# Recognizing the tail and strands of a sulfur carrier protein

A glycine-rich tail is hard to grip, because it is flexible and offers little besides main chain. This site on the sulfur carrier subunit of molybdopterin synthase combined such a tail with a hydrophobic strand surface and several polar loops, and an antibody Fv had to accommodate them all.

Target sequence: MTTDNTIVVKFFARLREELDTATLEIEAEPGLTAGRLLQDLAAKGGNWAQLDGAQPVMIAVNQVMTKPEKELQAGDEVAFFPPVTGG

Starting design: VH: QVQLVQSGAEVKKPGSSVKVSCKASGYEYDDLATSWVRQAPGQGLEYLGIIVPELGVYNYNEKFKGRVTITADKSTSTAYMELSSLRSEDTAVYYCARSKLPEYPDEDPEVVWGQGTMVTVSS VL: DVVMTQSPLSLPVTLGQPASISCRSSQSLQYKYGVNYLYWFQQRPGQSPRRLIYKGSNRDSGVPDRFSGSGSGTDFTLKISRVEAEDVGVYYCMQTFEFPYTFGQGTKLEIK

The two are predicted to dock like this:
């Protein structure tokens, strides 16, 4: 029973394939934002560095697209995916 | 090659709703974003919203929030846009557009447009 | 919302002559490493829009090389080096830097 203080992070498309990771669980911490989480993950190096690369990474929290400043809470589901063009 | 086929033209009365479908054929991948854009007669393009069905993620232009609903059925490769409480100014051609999410660093995937669906709102 | 302003709105051009369309955004569309989230579309009479240029200056597959995009930040230009009859239509810029994505008003290109 560890879901009380966890955030589920999901990766899609190119990110899922290049990171060889579909899902991560991390511990929530006070003040953690989606943007800081991306920076922390990018610091892992290798293919993870692309999370802080030339192409922005789109962010959704609990299925709603959001900005990097969004503060994360325990129980949140965070999705990262490449930019999409609407036409 | 992917084609997007939209449902046929509709004539609606004010206050009613319309639901336009957008089916992908030749579809070989399930990581697609679908956008909805409209164009009133003789006017420019206006963005309604986007859905990424694989993620269950969506966003709507707040101008239409409360009246627009965008959904998808992954099993049929079909996206839908529903606009409620129709007014005469909602008369427009409604387009869907779809693209894959980028799979490679230098990729900006091709955007494919549906043929458009004319929705006419009149008494 | 990011406001996209095109000029001119009407552009009569003699066949074979160059055309230039300006697009200005109310905020910078530039991301890291100089990537600009600005797109150009062509809509021929009676047709759906077609993307011409992505990320400021990159030509889509099948787009003639007489079309070019330039600019950065808030100011962008679409150029047609020699206008042909098939180029008649309305041209739109669009930004995808910030949701909702927004279009310019359109520039109607006509042969005079």
């Amino acid at each position: 029973m560890t879901t009380d203080n966890t955030i589920v992070v999901k990766f899609f498309a190119r990110l899922r394939e290049e990171l060889d990771t579909a899902t991560l669980e991390i511990e929530a911490e006070p003040g953690l934002t989606a943007g800081r989480l991306l920076q922390d993950l990018a610091a892992k190096g290798g293919n993870w560095a692309q999370l802080d690369g030339a192409q922005p990474v789109m962010i959704a929290v609990n299925q709603v697209m959001t900005k990097p400043e969004k503060e994360l809470q325990a129980g949140d589901e965070v999705a990262f995916f490449p930019p999409v063009t609407g036409g | 090659q992917v084609q997007l086929v939209q449902s046929g033209a509709e004539v609606k009365k004010p206050g009613s709703s319309v639901k336009v479908s957008c089916k992908a054929s030749g579809y070989e991948y399930d990581d697609l974003a679908t956008s909805w854009v409209r164009q009133a007669p003789g006017q420019g393009l206006e963005y309604l919203g986007i859905i990424v069905p694989e993620l269950g993620v969506y966003n709507y232009n707040e101008k239409f929030k409360g009246r627009v609903t965008i959904t998808a059925d992954k099993s049929t490769s079909t996206a839908y846009m529903e606009l409620s409480s129709l007014r005469s100014e909602d008369t427009a051609v409604y387009y869907c557009a779809r693209s894959k999410l980028p799979e490679y660093p230098d990729e900006d995937p091709e955007v494919v447009w549906g043929q458009g669906t004319m929705v006419t709102v009149s008494s | 919302d990011v406001v996209m302003t095109q000029s001119p709105l009407s552009l009569p051009v003699t066949l074979g002559q160059p055309a230039s369309i300006s697009c200005r955004s109310s905020q910078s569309l530039q991301y890291k490493y100089g990537v600009n989230y600005l797109y150009w579309f062509q809509q021929r009479p009676g047709q759906s829009p077609r993307r011409l240029i992505y990320k400021g200056s990159n030509r889509d597959s099948g787009v003639p090389d007489r079309f070019s995009g330039s600019g950065s930040g808030t100011d962008f230009t679409l150029k047609i080096s020699r206008v042909e009859a098939e180029d008649v239509g309305v041209y739109y810029c669009m930004q995808t830097f910030e949701f909702p994505y927004t279009f310019g008003q359109g520039t109607k290109l006509e042969i005079k």

All structures and binding effects described here were computed, not measured, and may be mistaken. Binder residues are marked HC (heavy chain) or LC (light chain), unmarked residues belong to the target, and numbering is sequential along each chain.

## The floor and rim of the site

The first variant, HC Ala33Gly, ranked level with the starting design. Both residues only grazed target Val84, so the methyl group appeared to contribute little. The edit was not kept.

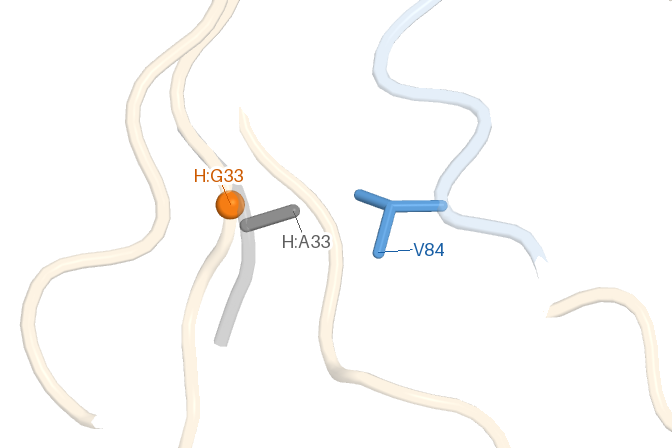
HC Ala33Gly beside Val84, with the old side chain in gray, the new one in orange and target residues in blue. Only one of the repeated predictions is pictured each time, with dashes for its possible hydrogen bonds; the description keeps to bonds found in a majority of the models.

LC Tyr33Glu outperformed the start in silico and became the working design. The tyrosine, in CDR-L1, had rested against Gly53 and Ala54, whereas the glutamate found no lasting partner. The contacts did not explain the gain.

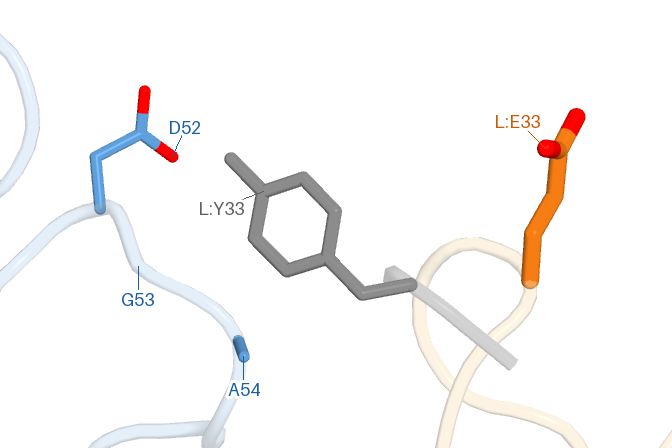
LC Tyr33Glu near Asp52, Gly53 and Ala54.

## Around the target's prolines and tail

With HC Pro102Glu, in CDR-H3, the modelled interface improved greatly, and the edit was kept. The residue still lay against Pro83 but now also formed a main-chain hydrogen bond with it. Proline has no amide hydrogen to donate, so supplying one probably mattered. Nearby, the HC Glu103 backbone gained a bond to Arg14, while HC Pro105 lost one to Gln55.

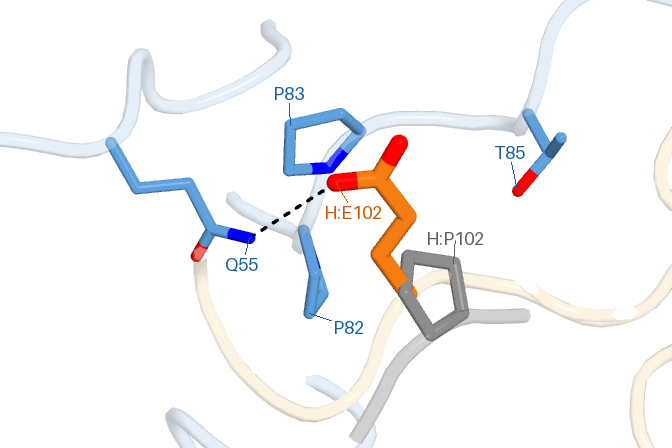
HC Pro102Glu with Gln55, Pro82, Pro83 and Thr85.

LC Tyr31Phe left the ranking essentially unchanged and was set aside. Either ring covered Ala54, Gln55 and Pro56, which suggested that the hydroxyl was dispensable.

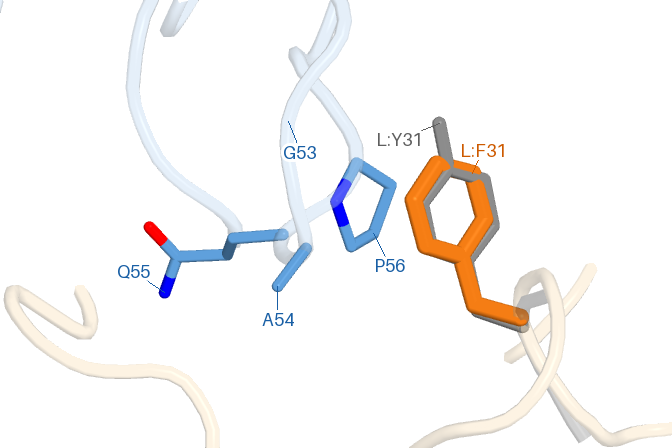
LC Tyr31Phe beside the loop from Gly53 to Pro56.

The CDR-L3 pair LC Thr96Leu and LC Phe99Trp was neutral in the calculation and was not adopted. The leucine reached Thr85 and Gly86, and CDR-H3 gained contacts with Thr85, while the tryptophan lost a faint contact with Lys67. More contact with the tail thus brought no net benefit.

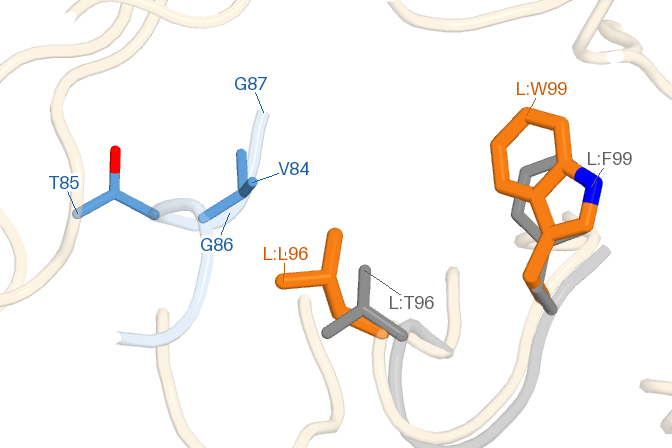
LC Thr96Leu and LC Phe99Trp with the tail from Val84 to Gly87.

## The Asp52 loop and the hydrophobic strands

A variant combining HC Ile50Leu, HC Ala97Gln and LC Lys32Tyr ranked lower and was dropped. The leucine preserved contact with Met65 and Val84, and the glutamine added a hydrogen bond to the Gly87 backbone. The tyrosine, however, merely brushed the loop where lysine had formed a salt bridge with Asp52 and hydrogen bonds to the main chain of Asp52 and Gly53. That loss was the likeliest cause, though it was not isolated here.

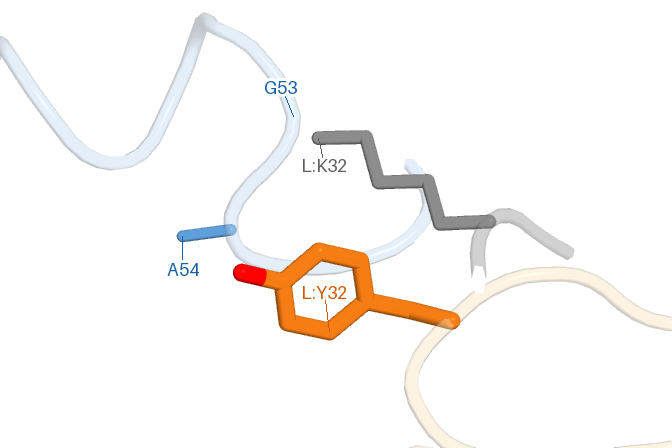
LC Lys32Tyr near Gly53 and Ala54, with the old binder laid onto the new pose.

HC Val52Ile with HC Lys100Arg was favored by the calculation, and both entered the working design. The larger isoleucine reached Phe81, a suitable partner for an aliphatic side chain. HC Arg100 hydrogen-bonded to Thr85 through its backbone, where the lysine had made no stable contact. HC Ser99 also met Thr85, although HC Ile50 left Met65. Neither edit could be credited alone.

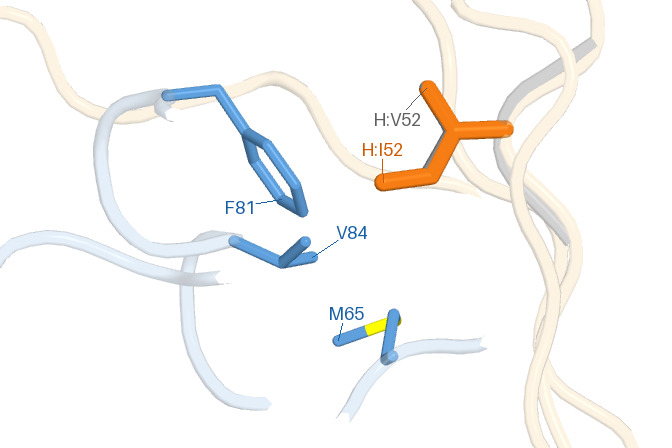
HC Val52Ile among Met65, Phe81 and Val84.

## The Gln63 loop and the surface near Gln55

Together, HC Tyr58Gly, HC Glu102Tyr and HC Pro105Thr were predicted to destabilize the complex severely and were rejected. The main-chain bonds at HC positions 58 and 102 survived, but much of the surrounding fit did not. Glycine left Gln63 and Val64 without their covering ring, the new tyrosine lost the close fit to Pro83 and Thr85, and threonine largely withdrew from Ala54 and Gln55. The bond from HC Glu103 to Arg14 also disappeared.

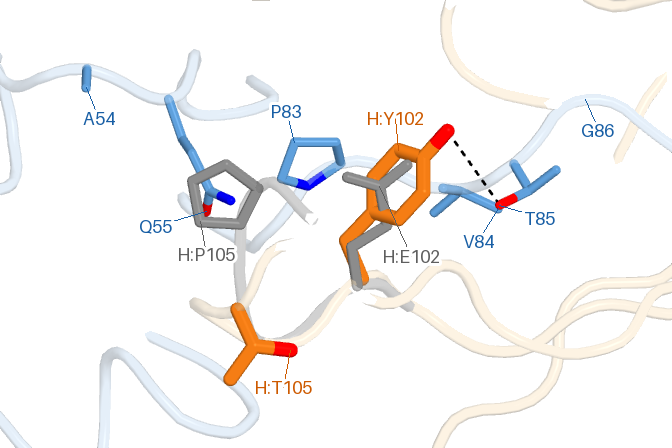
HC Glu102Tyr and HC Pro105Thr with Ala54, Gln55 and Pro83 to Gly86.

HC Tyr104His made no appreciable difference in silico and was not retained. The tyrosine had only skimmed Arg14 and Gln55, and the histidine skimmed Gln55, as befitted a peripheral position.

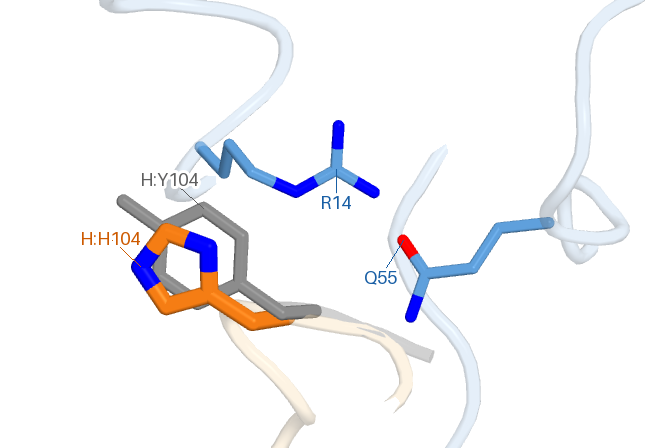
HC Tyr104His near Arg14 and Gln55.

Under HC Tyr58Leu and LC Tyr31Met, the modelled interface deteriorated sharply, so the working design stood. The leucine lost the ring's contacts and the main-chain bond to Met65, and neighboring HC Val57 slipped from Ala60 and Gln63. The methionine held Pro56 but not Ala54 or Gln55. Flat rings seemed to cover these loops better than aliphatic chains, although the two effects could not be separated.

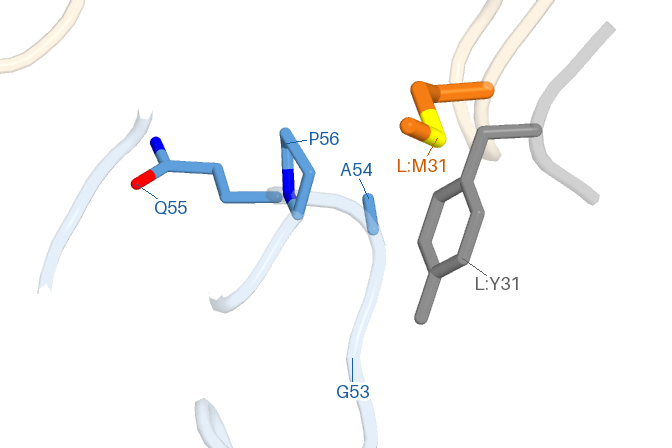
LC Tyr31Met beside Gly53, Ala54, Gln55 and Pro56.

## Charged side chains facing Asp52 and Pro83

LC Lys32Leu underperformed in silico and was discarded. As with tyrosine, the salt bridge to Asp52 and the bonds to the loop backbone vanished. This single edit supported the inference that a carboxylate flanked by carbonyls called for a positively charged hydrogen-bond donor.

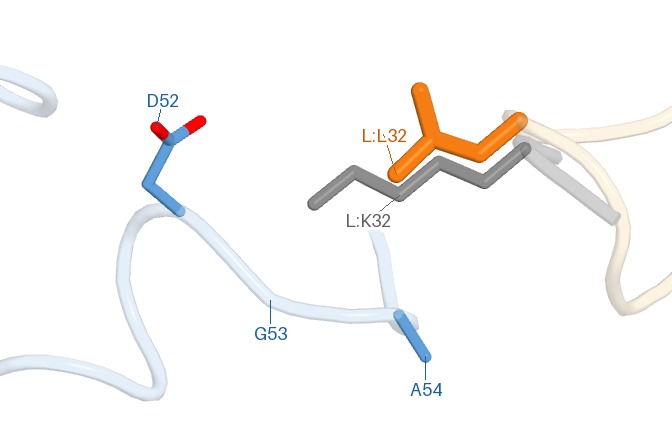
LC Lys32Leu facing Asp52, Gly53 and Ala54.

HC Glu102Ala ranked alongside the working design, which kept its glutamate. Alanine preserved the main-chain bond to Pro83, and its backbone also bonded to Gln55. The earlier large gain therefore probably owed more to removing proline than to adding a charge.

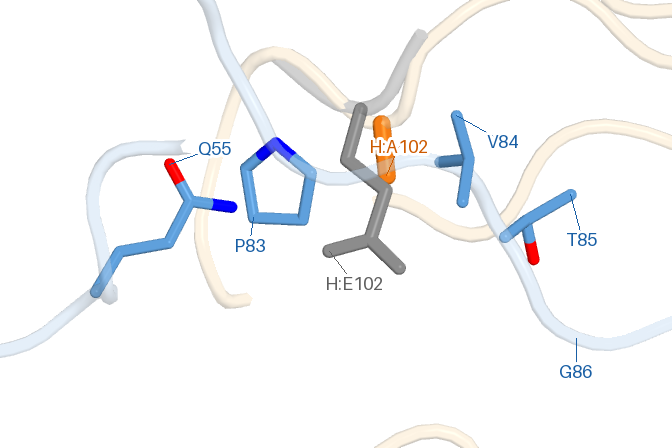
HC Glu102Ala with Gln55 and Pro83 to Gly86.

## The surroundings of Thr85

The combination of HC Ser99Arg, HC Tyr104Phe and LC Tyr37Ala was strongly disfavored by the calculation and went no further. Arginine bonded to the backbone of Pro83, whereas serine had bonded to that of Thr85. HC Glu102 lost its own hold on Pro83 and shifted to Arg14, perhaps displaced by the arginine. The phenylalanine remained peripheral, but the alanine gave up contact with Pro56, so the cause may have been shared.

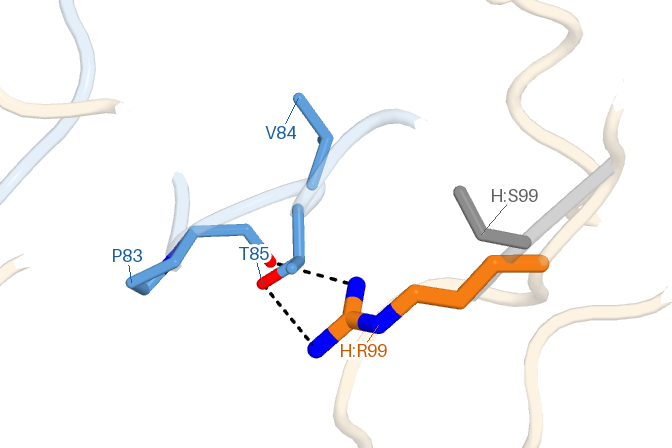
HC Ser99Arg beside Pro83, Val84 and Thr85.

HC Tyr58Leu, HC Pro109Gln and LC Thr96Asp together ranked lower and were not kept. The glutamine maintained contact with Thr85, and the aspartate gained a hydrogen bond to the Gly86 backbone. Leucine again forfeited the fit against Gln63 and Val64 and the bond to Met65, which plausibly outweighed that gain.

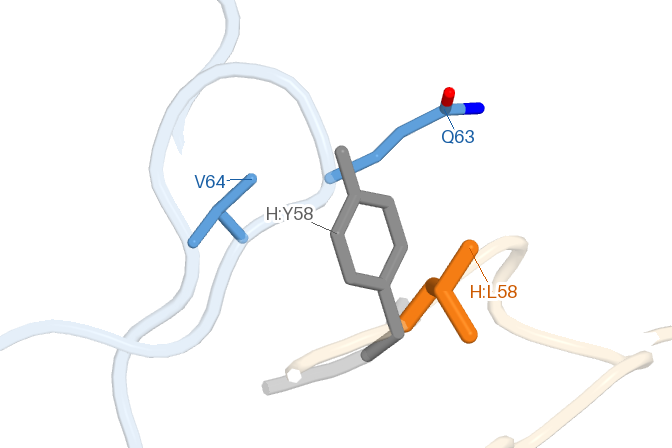
HC Tyr58Leu next to Gln63 and Val64.

HC Asp31Asn, HC Pro109Gly and LC Phe99Leu were jointly predicted to stabilize the complex and were carried forward. The leucine settled against Met65, whereas phenylalanine had only grazed Lys67. HC Ile50 returned to Met65, and HC Leu101 reached Phe81. The asparagine and glycine made only glancing contacts, with Ala13 and Thr85 respectively. Better burial of hydrophobic surface was a reasonable explanation, but no edit was tested alone.

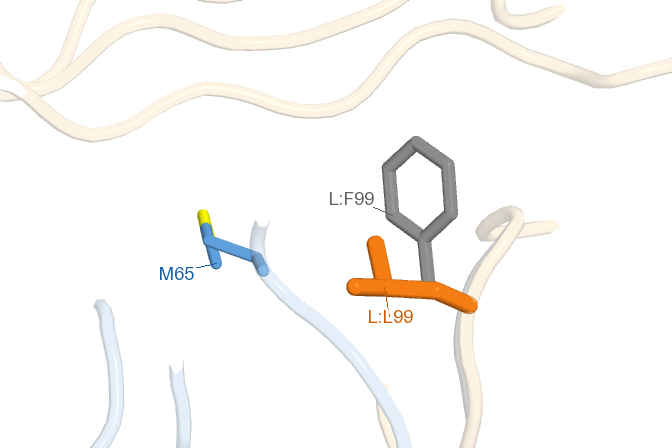
LC Phe99Leu beside Met65.

The calculation was indifferent to LC Tyr101Phe, and the tyrosine stayed. Its contacts with Met58 and Val84 had been marginal in the working design, and their loss carried no evident cost.

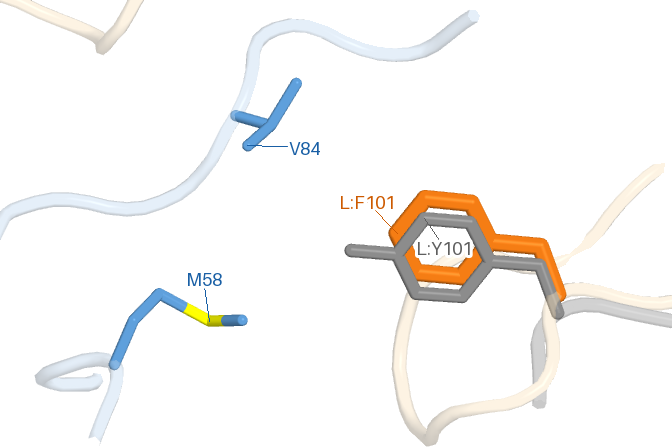
LC Tyr101Phe near Met58 and Val84.

HC Gly109Tyr roughly tied with the working design and did not replace it. The ring restored close contact with Thr85, and HC Val111 and HC Trp113 gained contacts along the tail. Why these additions earned nothing was unclear.

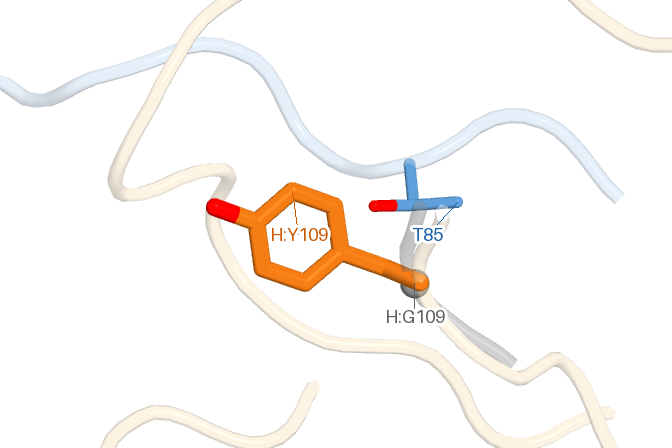
HC Gly109Tyr beside Thr85.

## The loops flanking the tail

HC Tyr58Thr with LC Tyr31Phe underperformed in silico and was rejected. Phenylalanine kept the contacts from Ala54 to Pro56 and had been neutral by itself earlier, which pointed to the threonine. That residue retained the main-chain bonds to Gln63 and Met65 but could not cover Gln63 and Val64 as the ring had. HC Ile50 also parted from Met65, and HC Val57 from Phe81.

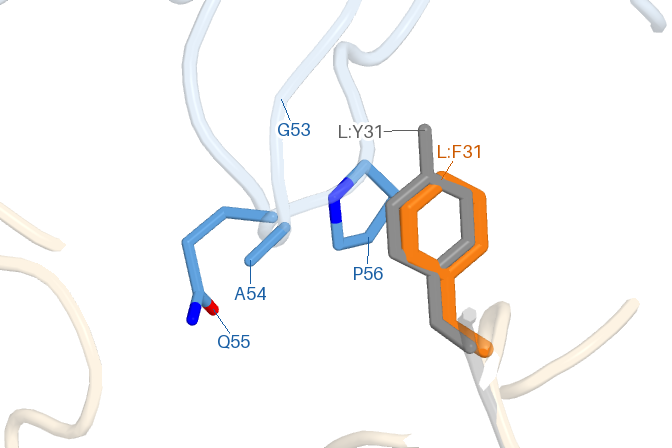
LC Tyr31Phe with Gly53, Ala54, Gln55 and Pro56.

## The whole interface

The best design carried HC Asp31Asn, HC Val52Ile, HC Lys100Arg, HC Pro102Glu, HC Pro109Gly, LC Tyr33Glu and LC Phe99Leu. It ranked far higher than the start, and its interface was predicted with confidence.

Final design: VH: QVQLVQSGAEVKKPGSSVKVSCKASGYEYDNLATSWVRQAPGQGLEYLGIIIPELGVYNYNEKFKGRVTITADKSTSTAYMELSSLRSEDTAVYYCARSRLEEYPDEDGEVVWGQGTMVTVSS VL: DVVMTQSPLSLPVTLGQPASISCRSSQSLQYKEGVNYLYWFQQRPGQSPRRLIYKGSNRDSGVPDRFSGSGSGTDFTLKISRVEAEDVGVYYCMQTFELPYTFGQGTKLEIK

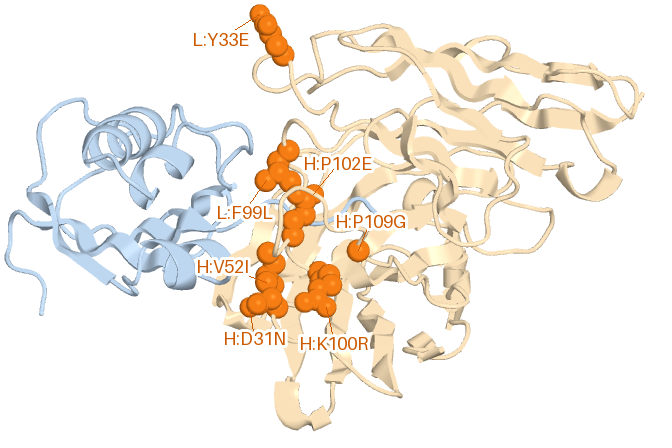
The final complex, with the target in pale blue, the binder in pale orange and side chains that differ from the start as orange spheres.

The predictions favored a binder that met the tail with its own main chain, pairing HC 100 with Thr85 and HC 102 with Pro83. At HC 102 a free backbone amide seemed to matter most, and glutamate and alanine served about equally. Around Phe12, Met65, Phe81 and Val84, the favored design placed aliphatic side chains at HC 50, 52, 55, 57 and 101 and at LC 99. On the flanking loops, the calculation preferred tyrosine at HC 58, an aromatic ring at LC 31 and lysine at LC 32 opposite Asp52.

The predictions argued against proline at HC 102, uncharged replacements for LC Lys32 and nonaromatic residues at HC 58. Arginine at HC 99 and truncation of LC Tyr37 were also suspect, though they were only tried together. Extra side-chain bulk against the tail brought no computed advantage.